The target is a STAS domain-containing protein from the Streptomycetaceae, a family of bacteria. Its site combines largely nonpolar helical surfaces with neighboring loops and scattered charged side chains.

Target sequence: MNEAGGTVPLNLSTRRVDGWALAEVAGELDLVTCSQLKGFVGEILADCREPVRLIVNLAEVTFCDAHGLGILAGIHGRARRQGHRVRFVCPEGPVRRLFRLLKGTHALPLYGTMGDALAANDDLM

The starting design is an 80-residue minibinder with three helices: SKKEDYKLLADFLMKQHEKFIKYLDKNKELSKEEKAEAYKKFLESQFKIALDVIKKKNDPEKLEEVKETMKSFMKFIKEN

Predicted starting complex, target first:
Amino acid sequence: MNEAGGTVPLNLSTRRVDGWALAEVAGELDLVTCSQLKGFVGEILADCREPVRLIVNLAEVTFCDAHGLGILAGIHGRARRQGHRVRFVCPEGPVRRLFRLLKGTHALPLYGTMGDALAANDDLM
Amino acid sequence: SKKEDYKLLADFLMKQHEKFIKYLDKNKELSKEEKAEAYKKFLESQFKIALDVIKKKNDPEKLEEVKETMKSFMKFIKEN
Repeated sequence: MNEAGGTVPLNLSTRRVDGWALAEVAGELDLVTCSQLKGFVGEILADCREPVRLIVNLAEVTFCDAHGLGILAGIHGRARRQGHRVRFVCPEGPVRRLFRLLKGTHALPLYGTMGDALAANDDLM
Repeated sequence: SKKEDYKLLADFLMKQHEKFIKYLDKNKELSKEEKAEAYKKFLESQFKIALDVIKKKNDPEKLEEVKETMKSFMKFIKEN
């Protein structure tokens, strides 16, 4: 029985809320799935003539390793260079644990909830 | 197939990563700073393993993808 790729692809979807593009990410971030997320975000960013406001929601990510981290860092770095704004929703879970172990939870714009990510500019007080 | 081989590689790397996390969690002798440094070195070794396997598979598109991902990771850990 020839099953195409013994791996489960990411579940990726997008929607828009009040000027934000939201990328919903579920599943595993690893060397097998890294191109899928990179391509998905690339399409979102290319779909706009103006700078994009993007929230990447990682709440349903069940595994993340160095490859996953590299993709997230790469998304952030390229978006910044292109004038886009990117925020990451990263509640307690595998991704948050990875950042804590690396002592890098402040290195990306991580928010505990979608509500926090959407409200951050309005709630700086 | 290459797809099946990459899945086996991903599963191997995941198992090693889980073992390393358990080791760090149980370790009472290393400081938080020392654990972070050890983890960074472990993750670098994970990329080296992946790159070596992909080179043997003669898959230049995947190799470039993983190299770019590694560069982003290395920039992140150097800056933090």

All structures and binding effects described here are computed, and however believable they seem, none has been measured. Each variant is made from the best design so far, the incumbent, and compared with it.

## Position 68

Binder Glu68, in helix 3, forms a salt bridge with target Lys38. In terms of binding, is the E68K variant an improvement or a regression over the starting design?

Prediction: A large regression. The variant has no reliable bound pose. Reversing the charge probably turns an attraction to Lys38 into a repulsion.

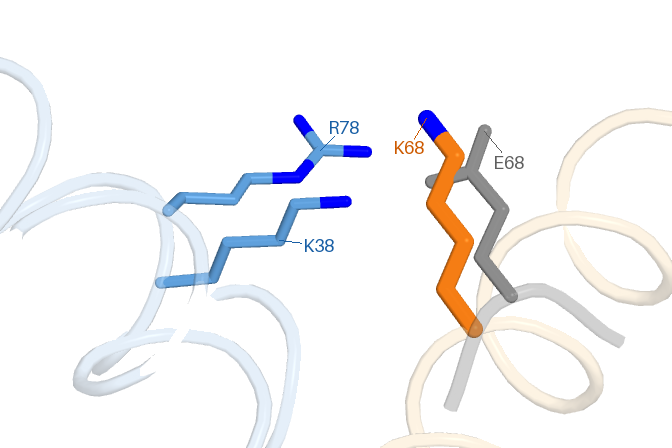
E68K overlaid on the earlier pose near target Lys38 and Arg78, with the old side chain gray, the new one orange and target residues blue, as in all close-ups. Throughout, dashed lines are the polar contacts of just the one model drawn; only those that persist from model to model count as bonds in the text.

## Position 47

Binder Phe47, in helix 2, rests against target Ala66 and His67. What is the impact of F47K on binding strength?

Prediction: Binding strength decreases sharply, and no dependable pose emerges. Lysine likely makes a poor substitute because it removes a broad nonpolar ring and brings a charge that is costly to bury.

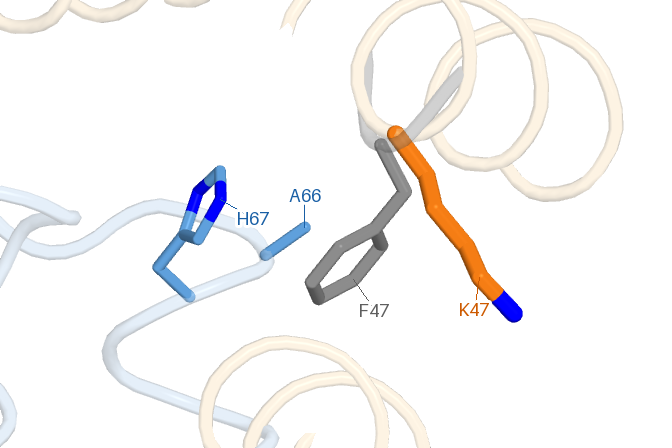
F47K overlaid on the earlier pose, with target Ala66 and His67.

## Position 57

Binder Lys57, in helix 2, has no lasting contact with the target. Is K57L a gain-of-affinity swap?

Prediction: No, it reduces affinity. The variant cannot be placed on the target with confidence, a result the contacts do not explain.

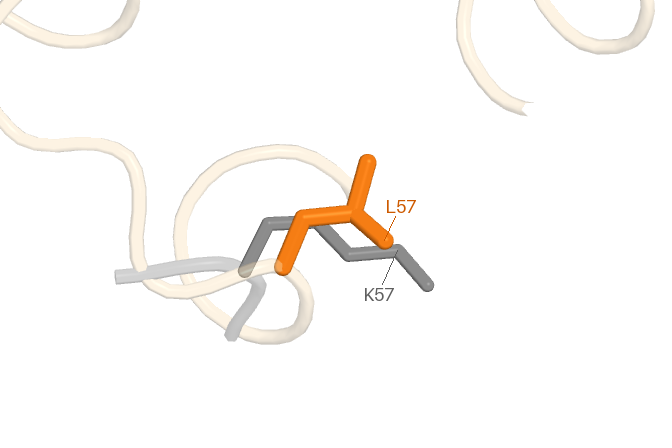
K57L, with no target residue near enough to draw.

## Positions 6, 65, 68 and 76

Binder Tyr6 in helix 1 touches target Leu31. In helix 3, Glu65 meets target Ser35, Glu68 pairs with Lys38, and Phe76 lies against Leu69, Ala73, Phe99 and Ala107. Is Y6E/E65A/E68A/F76N an improvement or a regression?

Prediction: A regression. The binder adopts a different pose, and none of the new residues holds a steady contact. Trading Phe76 for a small polar side chain on a nonpolar patch is a plausible cause, but the swaps are not tested separately.

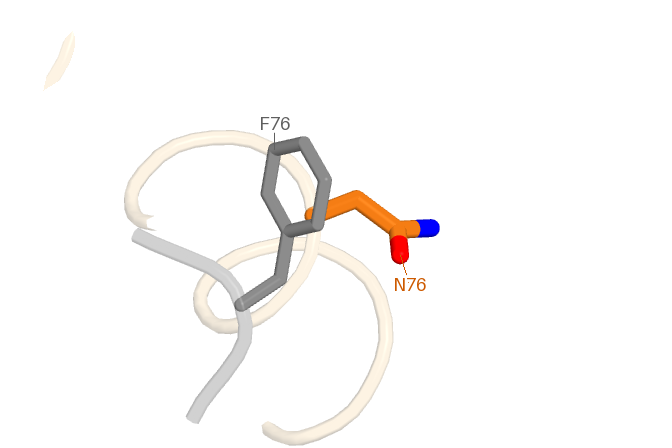
F76N, with the old binder overlaid on the new pose and no target residue near enough to draw.

## Positions 36, 39, 69 and 72

In binder helix 2, Ala36 touches target Leu102 and Lys103, while Tyr39 covers Leu98, Leu101 and Leu102. In helix 3, Thr69 meets target His67, Gly70 and Ile71, and Ser72 meets Gly70. How does A36Y/Y39L/T69F/S72K affect binding strength?

Prediction: Binding strength decreases, with no trustworthy pose. Larger side chains at 36, 69 and 72 may crowd closely fitted helices, while leucine at 39 may cover less surface. No single swap can be blamed.

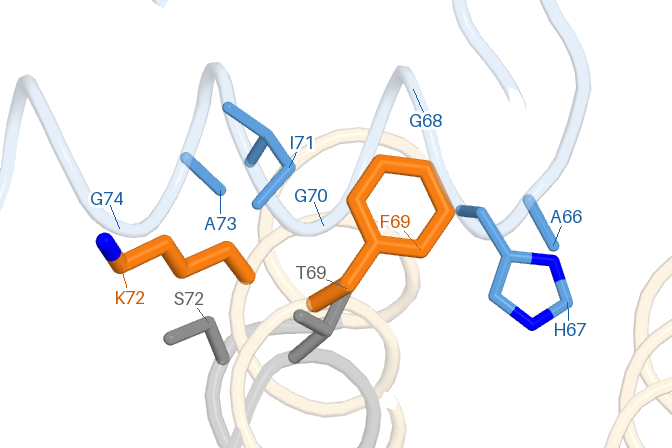
T69F and S72K overlaid on the earlier pose, near target His67, Gly70, Ile71 and Gly74.

## Position 10

Binder Ala10, in helix 1, only grazes target Asp30, Leu31 and Val32. Does A10R gain affinity?

Prediction: No, affinity falls steeply, and the pose becomes uncertain. Although Asp30 offers an opposite charge, there is probably too little room against this loop for arginine.

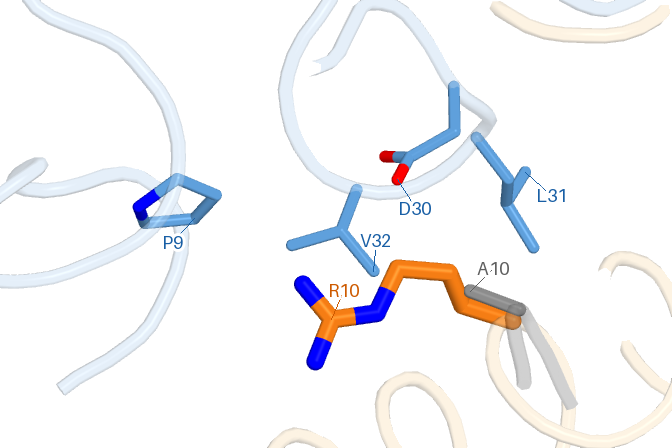
A10R beside target Pro9, Asp30, Leu31 and Val32.

## Position 25

Binder Asp25, in helix 1, makes no consistent target contact. For binding, is D25E an improvement or a regression over the incumbent?

Prediction: An improvement, and this variant becomes the incumbent. Glu25 lightly touches target Arg97 and Leu101. Binder Glu18 also gains a salt bridge with Arg97, and binder Ile21 packs against that arginine. The longer acid may reach toward the positive charge more easily, helping this end of the helix settle.

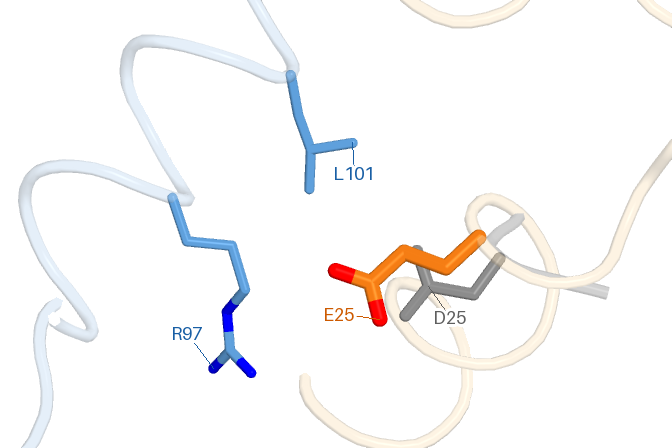
D25E with target Arg97 and Leu101.

## Position 7

In the incumbent, binder Lys7 in helix 1 forms a salt bridge with target Glu28. What does K7E do to binding strength?

Prediction: Binding strength increases greatly, and K7E is carried forward with D25E. Glu7 lies against target Val32. Binder Glu18 loses its bridge to Arg97, and binder Ile21 loses its packing with Arg97 and Leu101. Helix 1 may be seated differently, but these contacts do not account for so large a gain.

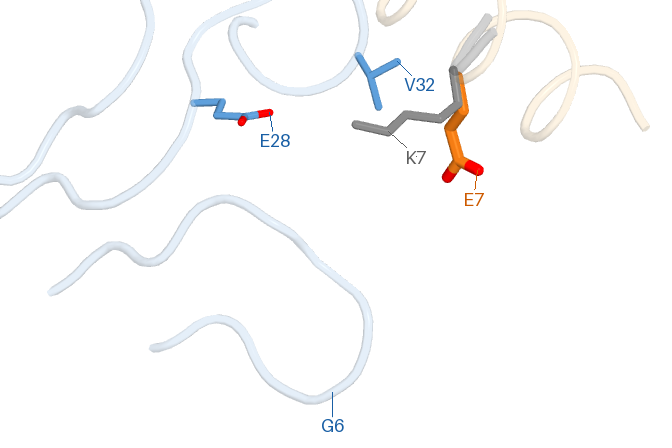
K7E with target Gly6, Glu28 and Val32.

## Positions 43, 65, 68 and 72

Binder Leu43 in helix 2 contacts target Ala66 and Leu102. In helix 3, Glu65, Glu68 and Ser72 meet target Ser35, Lys38 and Gly70, respectively. Is L43M/E65D/E68A/S72T a gain-of-affinity combination?

Prediction: No, affinity is about unchanged, so the incumbent stays. Met43 contacts target Asp65 and Ala66, Thr72 reaches Gly70 and Ala73, and binder Asp65 just brushes Ser35. Contacts along helix 1 are both gained and lost. Ala68 gives up the salt bridge, which suggests that the bridge is dispensable in this setting and that E68K suffered mainly from its positive charge.

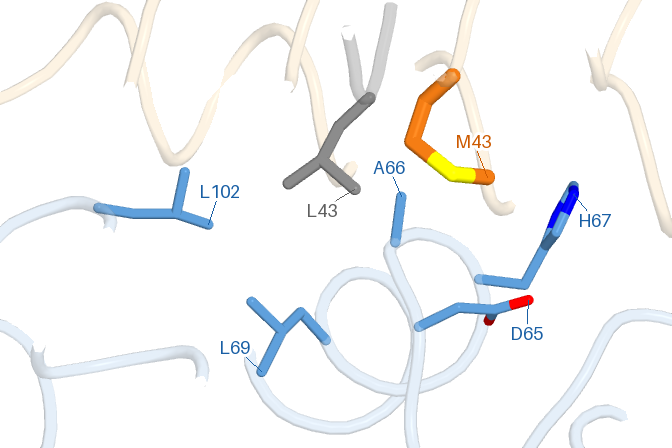
L43M among target Asp65, Ala66, His67, Leu69 and Leu102.

## Positions 7, 25, 40 and 73

In binder helix 1, Glu7 touches target Val32 and Glu25 now forms a salt bridge with Arg97. Binder Lys40 in helix 2 skims target Leu102, and Phe73 in helix 3 rests on Leu69. Is E7R/E25D/K40N/F73Y an improvement or a regression?

Prediction: A regression. Arg7 contacts target Thr7 and Val32 and bridges to Asp30, but Asp25 only grazes Arg97. Asn40 remains marginal, and Tyr73 makes just glancing contact with Leu69, Gly70 and Leu102. Undoing the two earlier helpful changes could explain the decline, as could the added hydroxyl at 73. A new salt bridge is no guarantee of a gain.

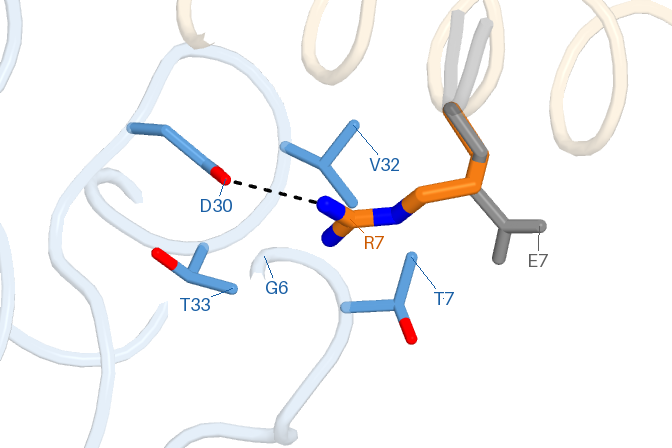
E7R with target Thr7, Asp30 and Val32.

## Positions 14, 21, 39 and 72

In binder helix 1, Met14 lies on target Phe63, and Ile21 brushes Arg97 and Leu101. Binder Tyr39 in helix 2 covers target Leu98, Leu101 and Leu102, while Ser72 in helix 3 touches Gly70. What is the impact of M14K/I21Q/Y39F/S72N on binding strength?

Prediction: Binding strength increases, and all four swaps enter the incumbent. Lys14 keeps the Phe63 contact and adds a salt bridge to target Glu28. Phe39 retains the leucine contacts, Asn72 meets target Gly74, and Gln21 stays peripheral. Binder His17 gains target Asp65, and binder Leu24 and Lys35 gain Leu101, while binder Glu65 leaves Ser35. A ring without a hydroxyl may suit the leucines better, but credit belongs to the set.

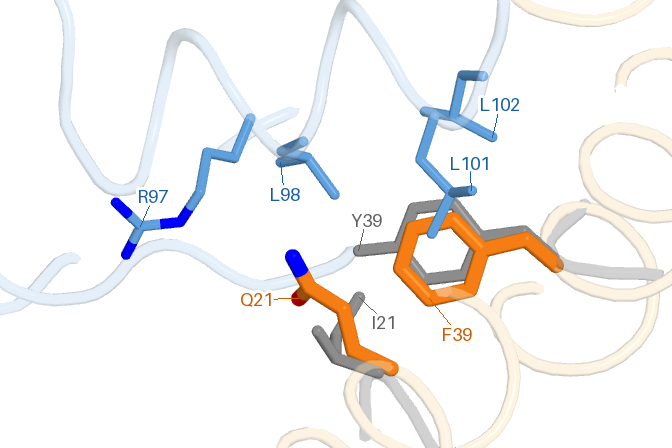
Y39F and I21Q with target Arg97, Leu98, Leu101 and Leu102.

## Position 50

Binder Ala50, in helix 2, makes only faint contact with target His67. Is A50L a gain-of-affinity swap?

Prediction: No, it reduces affinity. Leu50 and binder Tyr6 both gain contact with target Leu31. However, binder Leu24 and Lys35 lose target Leu101, and binder Asn80 loses Ala107. The extra bulk may tilt the binder away from the other side of the site.

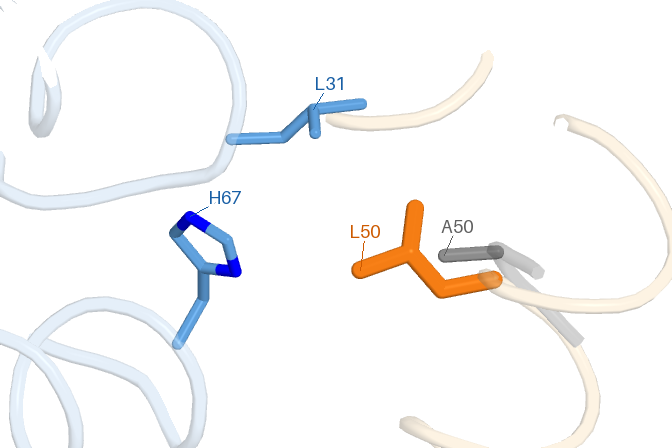
A50L with target Leu31 and His67.

## Position 76

Binder Phe76, in helix 3, now sits against target Ala73, Phe99, Ala107 and Leu108. In binding terms, is F76W an improvement or a regression?

Prediction: Neither; it performs on par, and Phe76 stays. Trp76 keeps Ala73, Phe99 and Ala107, and exchanges Leu108 for Leu69 and Leu102. This nonpolar patch appears to accept either aromatic side chain without rewarding the larger one.

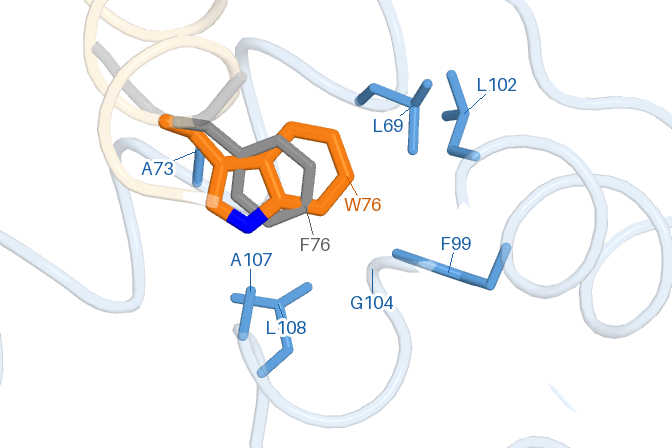
F76W among target Leu69, Ala73, Phe99, Leu102, Ala107 and Leu108.

## Positions 18, 43, 73 and 76

Binder Glu18 in helix 1 touches target Phe63, and Leu43 in helix 2 touches Ala66 and Leu102. In helix 3, Phe73 rests on target Leu69, and Phe76 on Ala73, Phe99, Ala107 and Leu108. How does E18K/L43V/F73N/F76W affect binding strength?

Prediction: Binding strength decreases sharply. Lys18 leaves Phe63 and Val43 no longer reaches Leu102. Asn73 hydrogen bonds to the backbone of target Ala66, and Trp76 packs broadly and hydrogen bonds to target His76. Since F76W alone is neutral, suspicion falls on the other swaps or their combination. The new hydrogen bonds may not repay the nonpolar bulk lost at 43 and 73.

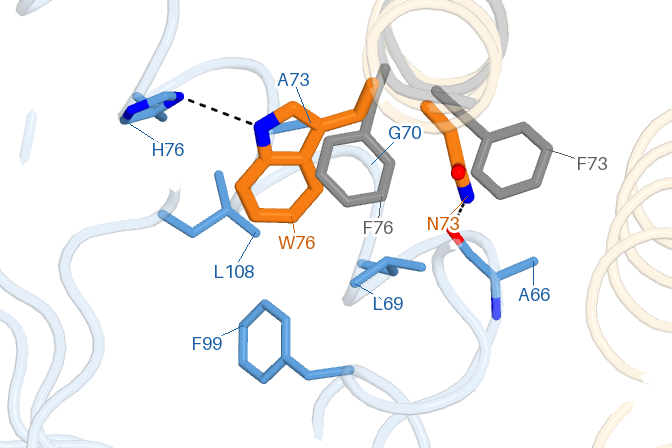
F76W and F73N with target Ala66, Leu69, Gly70, His76 and Phe99.

## Position 52

Binder Asp52, in helix 2, has no persistent target contact. Does D52E gain affinity?

Prediction: No, affinity is essentially unchanged, and the swap is not kept. Glu52 also stays clear of the target, though binder Asn80 loses its contact with target Ala107. Keeping the same charge away from the interface probably changes little.

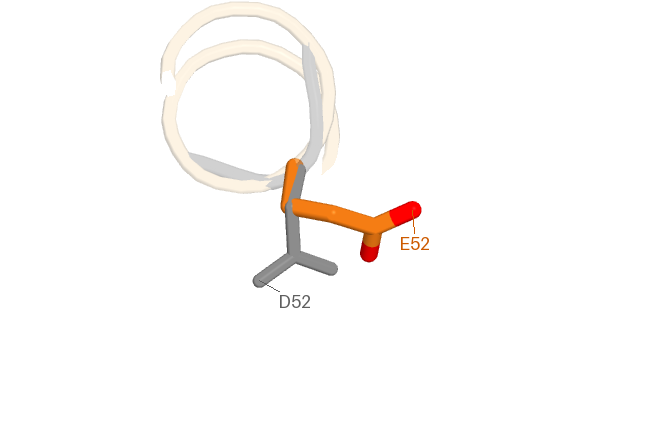
D52E, with no target residue near enough to draw.

## Position 18

Binder Glu18, in helix 1, lies against target Phe63. Is E18R an improvement or a regression over the incumbent?

Prediction: Neither; it binds about as well, so Glu18 remains. Arg18 touches the same ring. The contact likely relies on the side chain's carbon stem more than on its charge.

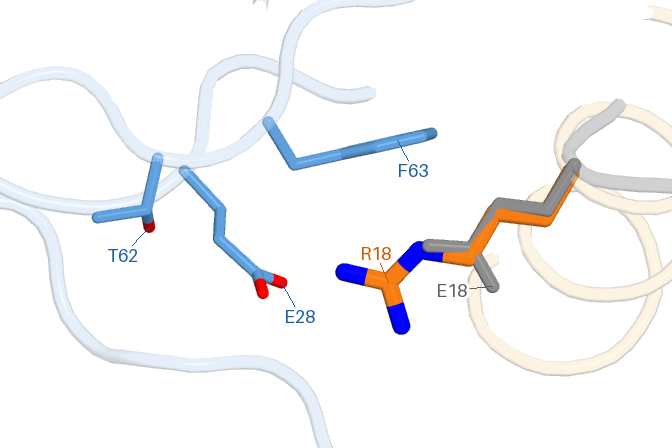
E18R with target Glu28, Thr62 and Phe63.

## Position 14

Binder Lys14, in helix 1, contacts target Phe63 and forms a salt bridge with Glu28. What is the impact of K14V on binding strength?

Prediction: Binding strength is largely unaffected, and the incumbent stands. Val14 loses the bridge but packs against target Asp30 and Phe63. Binder Ala10 gains contact with target Val32 as Glu7 loses it. The bridge therefore seems replaceable, and is unlikely by itself to explain the gain from M14K/I21Q/Y39F/S72N.

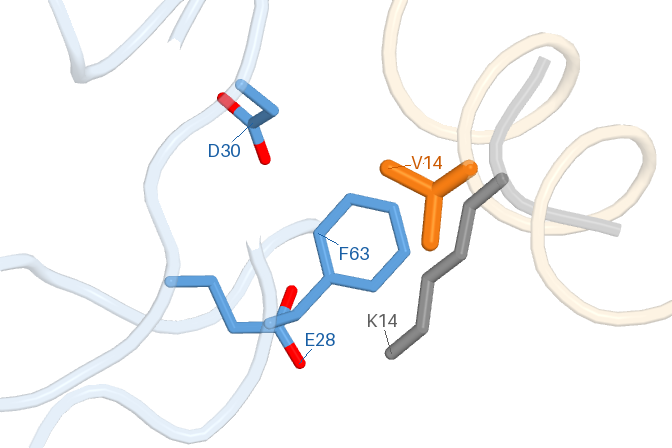
K14V with target Glu28, Asp30 and Phe63.

## The resulting design

The best design overall carries K7E/M14K/I21Q/D25E/Y39F/S72N. It is predicted to bind far better than the starting design, with a confidently modelled interface.

Final sequence: SKKEDYELLADFLKKQHEKFQKYLEKNKELSKEEKAEAFKKFLESQFKIALDVIKKKNDPEKLEEVKETMKNFMKFIKEN

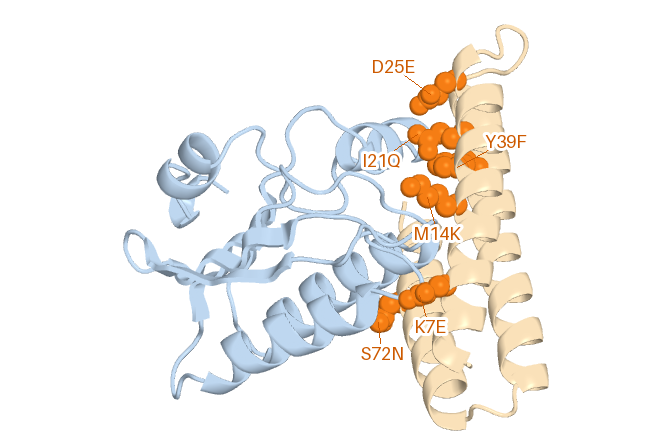
The whole final complex, with the target pale blue, the binder pale orange and side chains that differ from the start as orange spheres.

## What does this target want from a binder?

The predictions favor a nonpolar core from helices 2 and 3. Binder Phe39 covers target Leu98, Leu101 and Leu102, Leu43 spans Ala66 and Leu102, Phe47 meets Ala66 and His67, and Phe73 rests on Leu69. Position 76 suits phenylalanine or tryptophan against target Ala73, Phe99 and Ala107. Variants with lysine at 47 or asparagine at 73 or 76 fare worse, though only the first swap is tested alone.

Where the fit is close, the predictions favor small side chains: alanine at binder positions 10 and 50 and, less certainly, alanine at 36 and threonine at 69.

At the edges, they favor glutamate at binder position 7, near target Val32, and at 25, near Arg97. Positions 14 and 18 accept varied side chains that keep contact with target Phe63. Lysine at binder position 68, facing target Lys38, is best avoided, as is leucine at 57, for reasons that remain unclear. Salt bridges alone are a poor guide here, since the largest predicted gain comes from a swap that gives one up.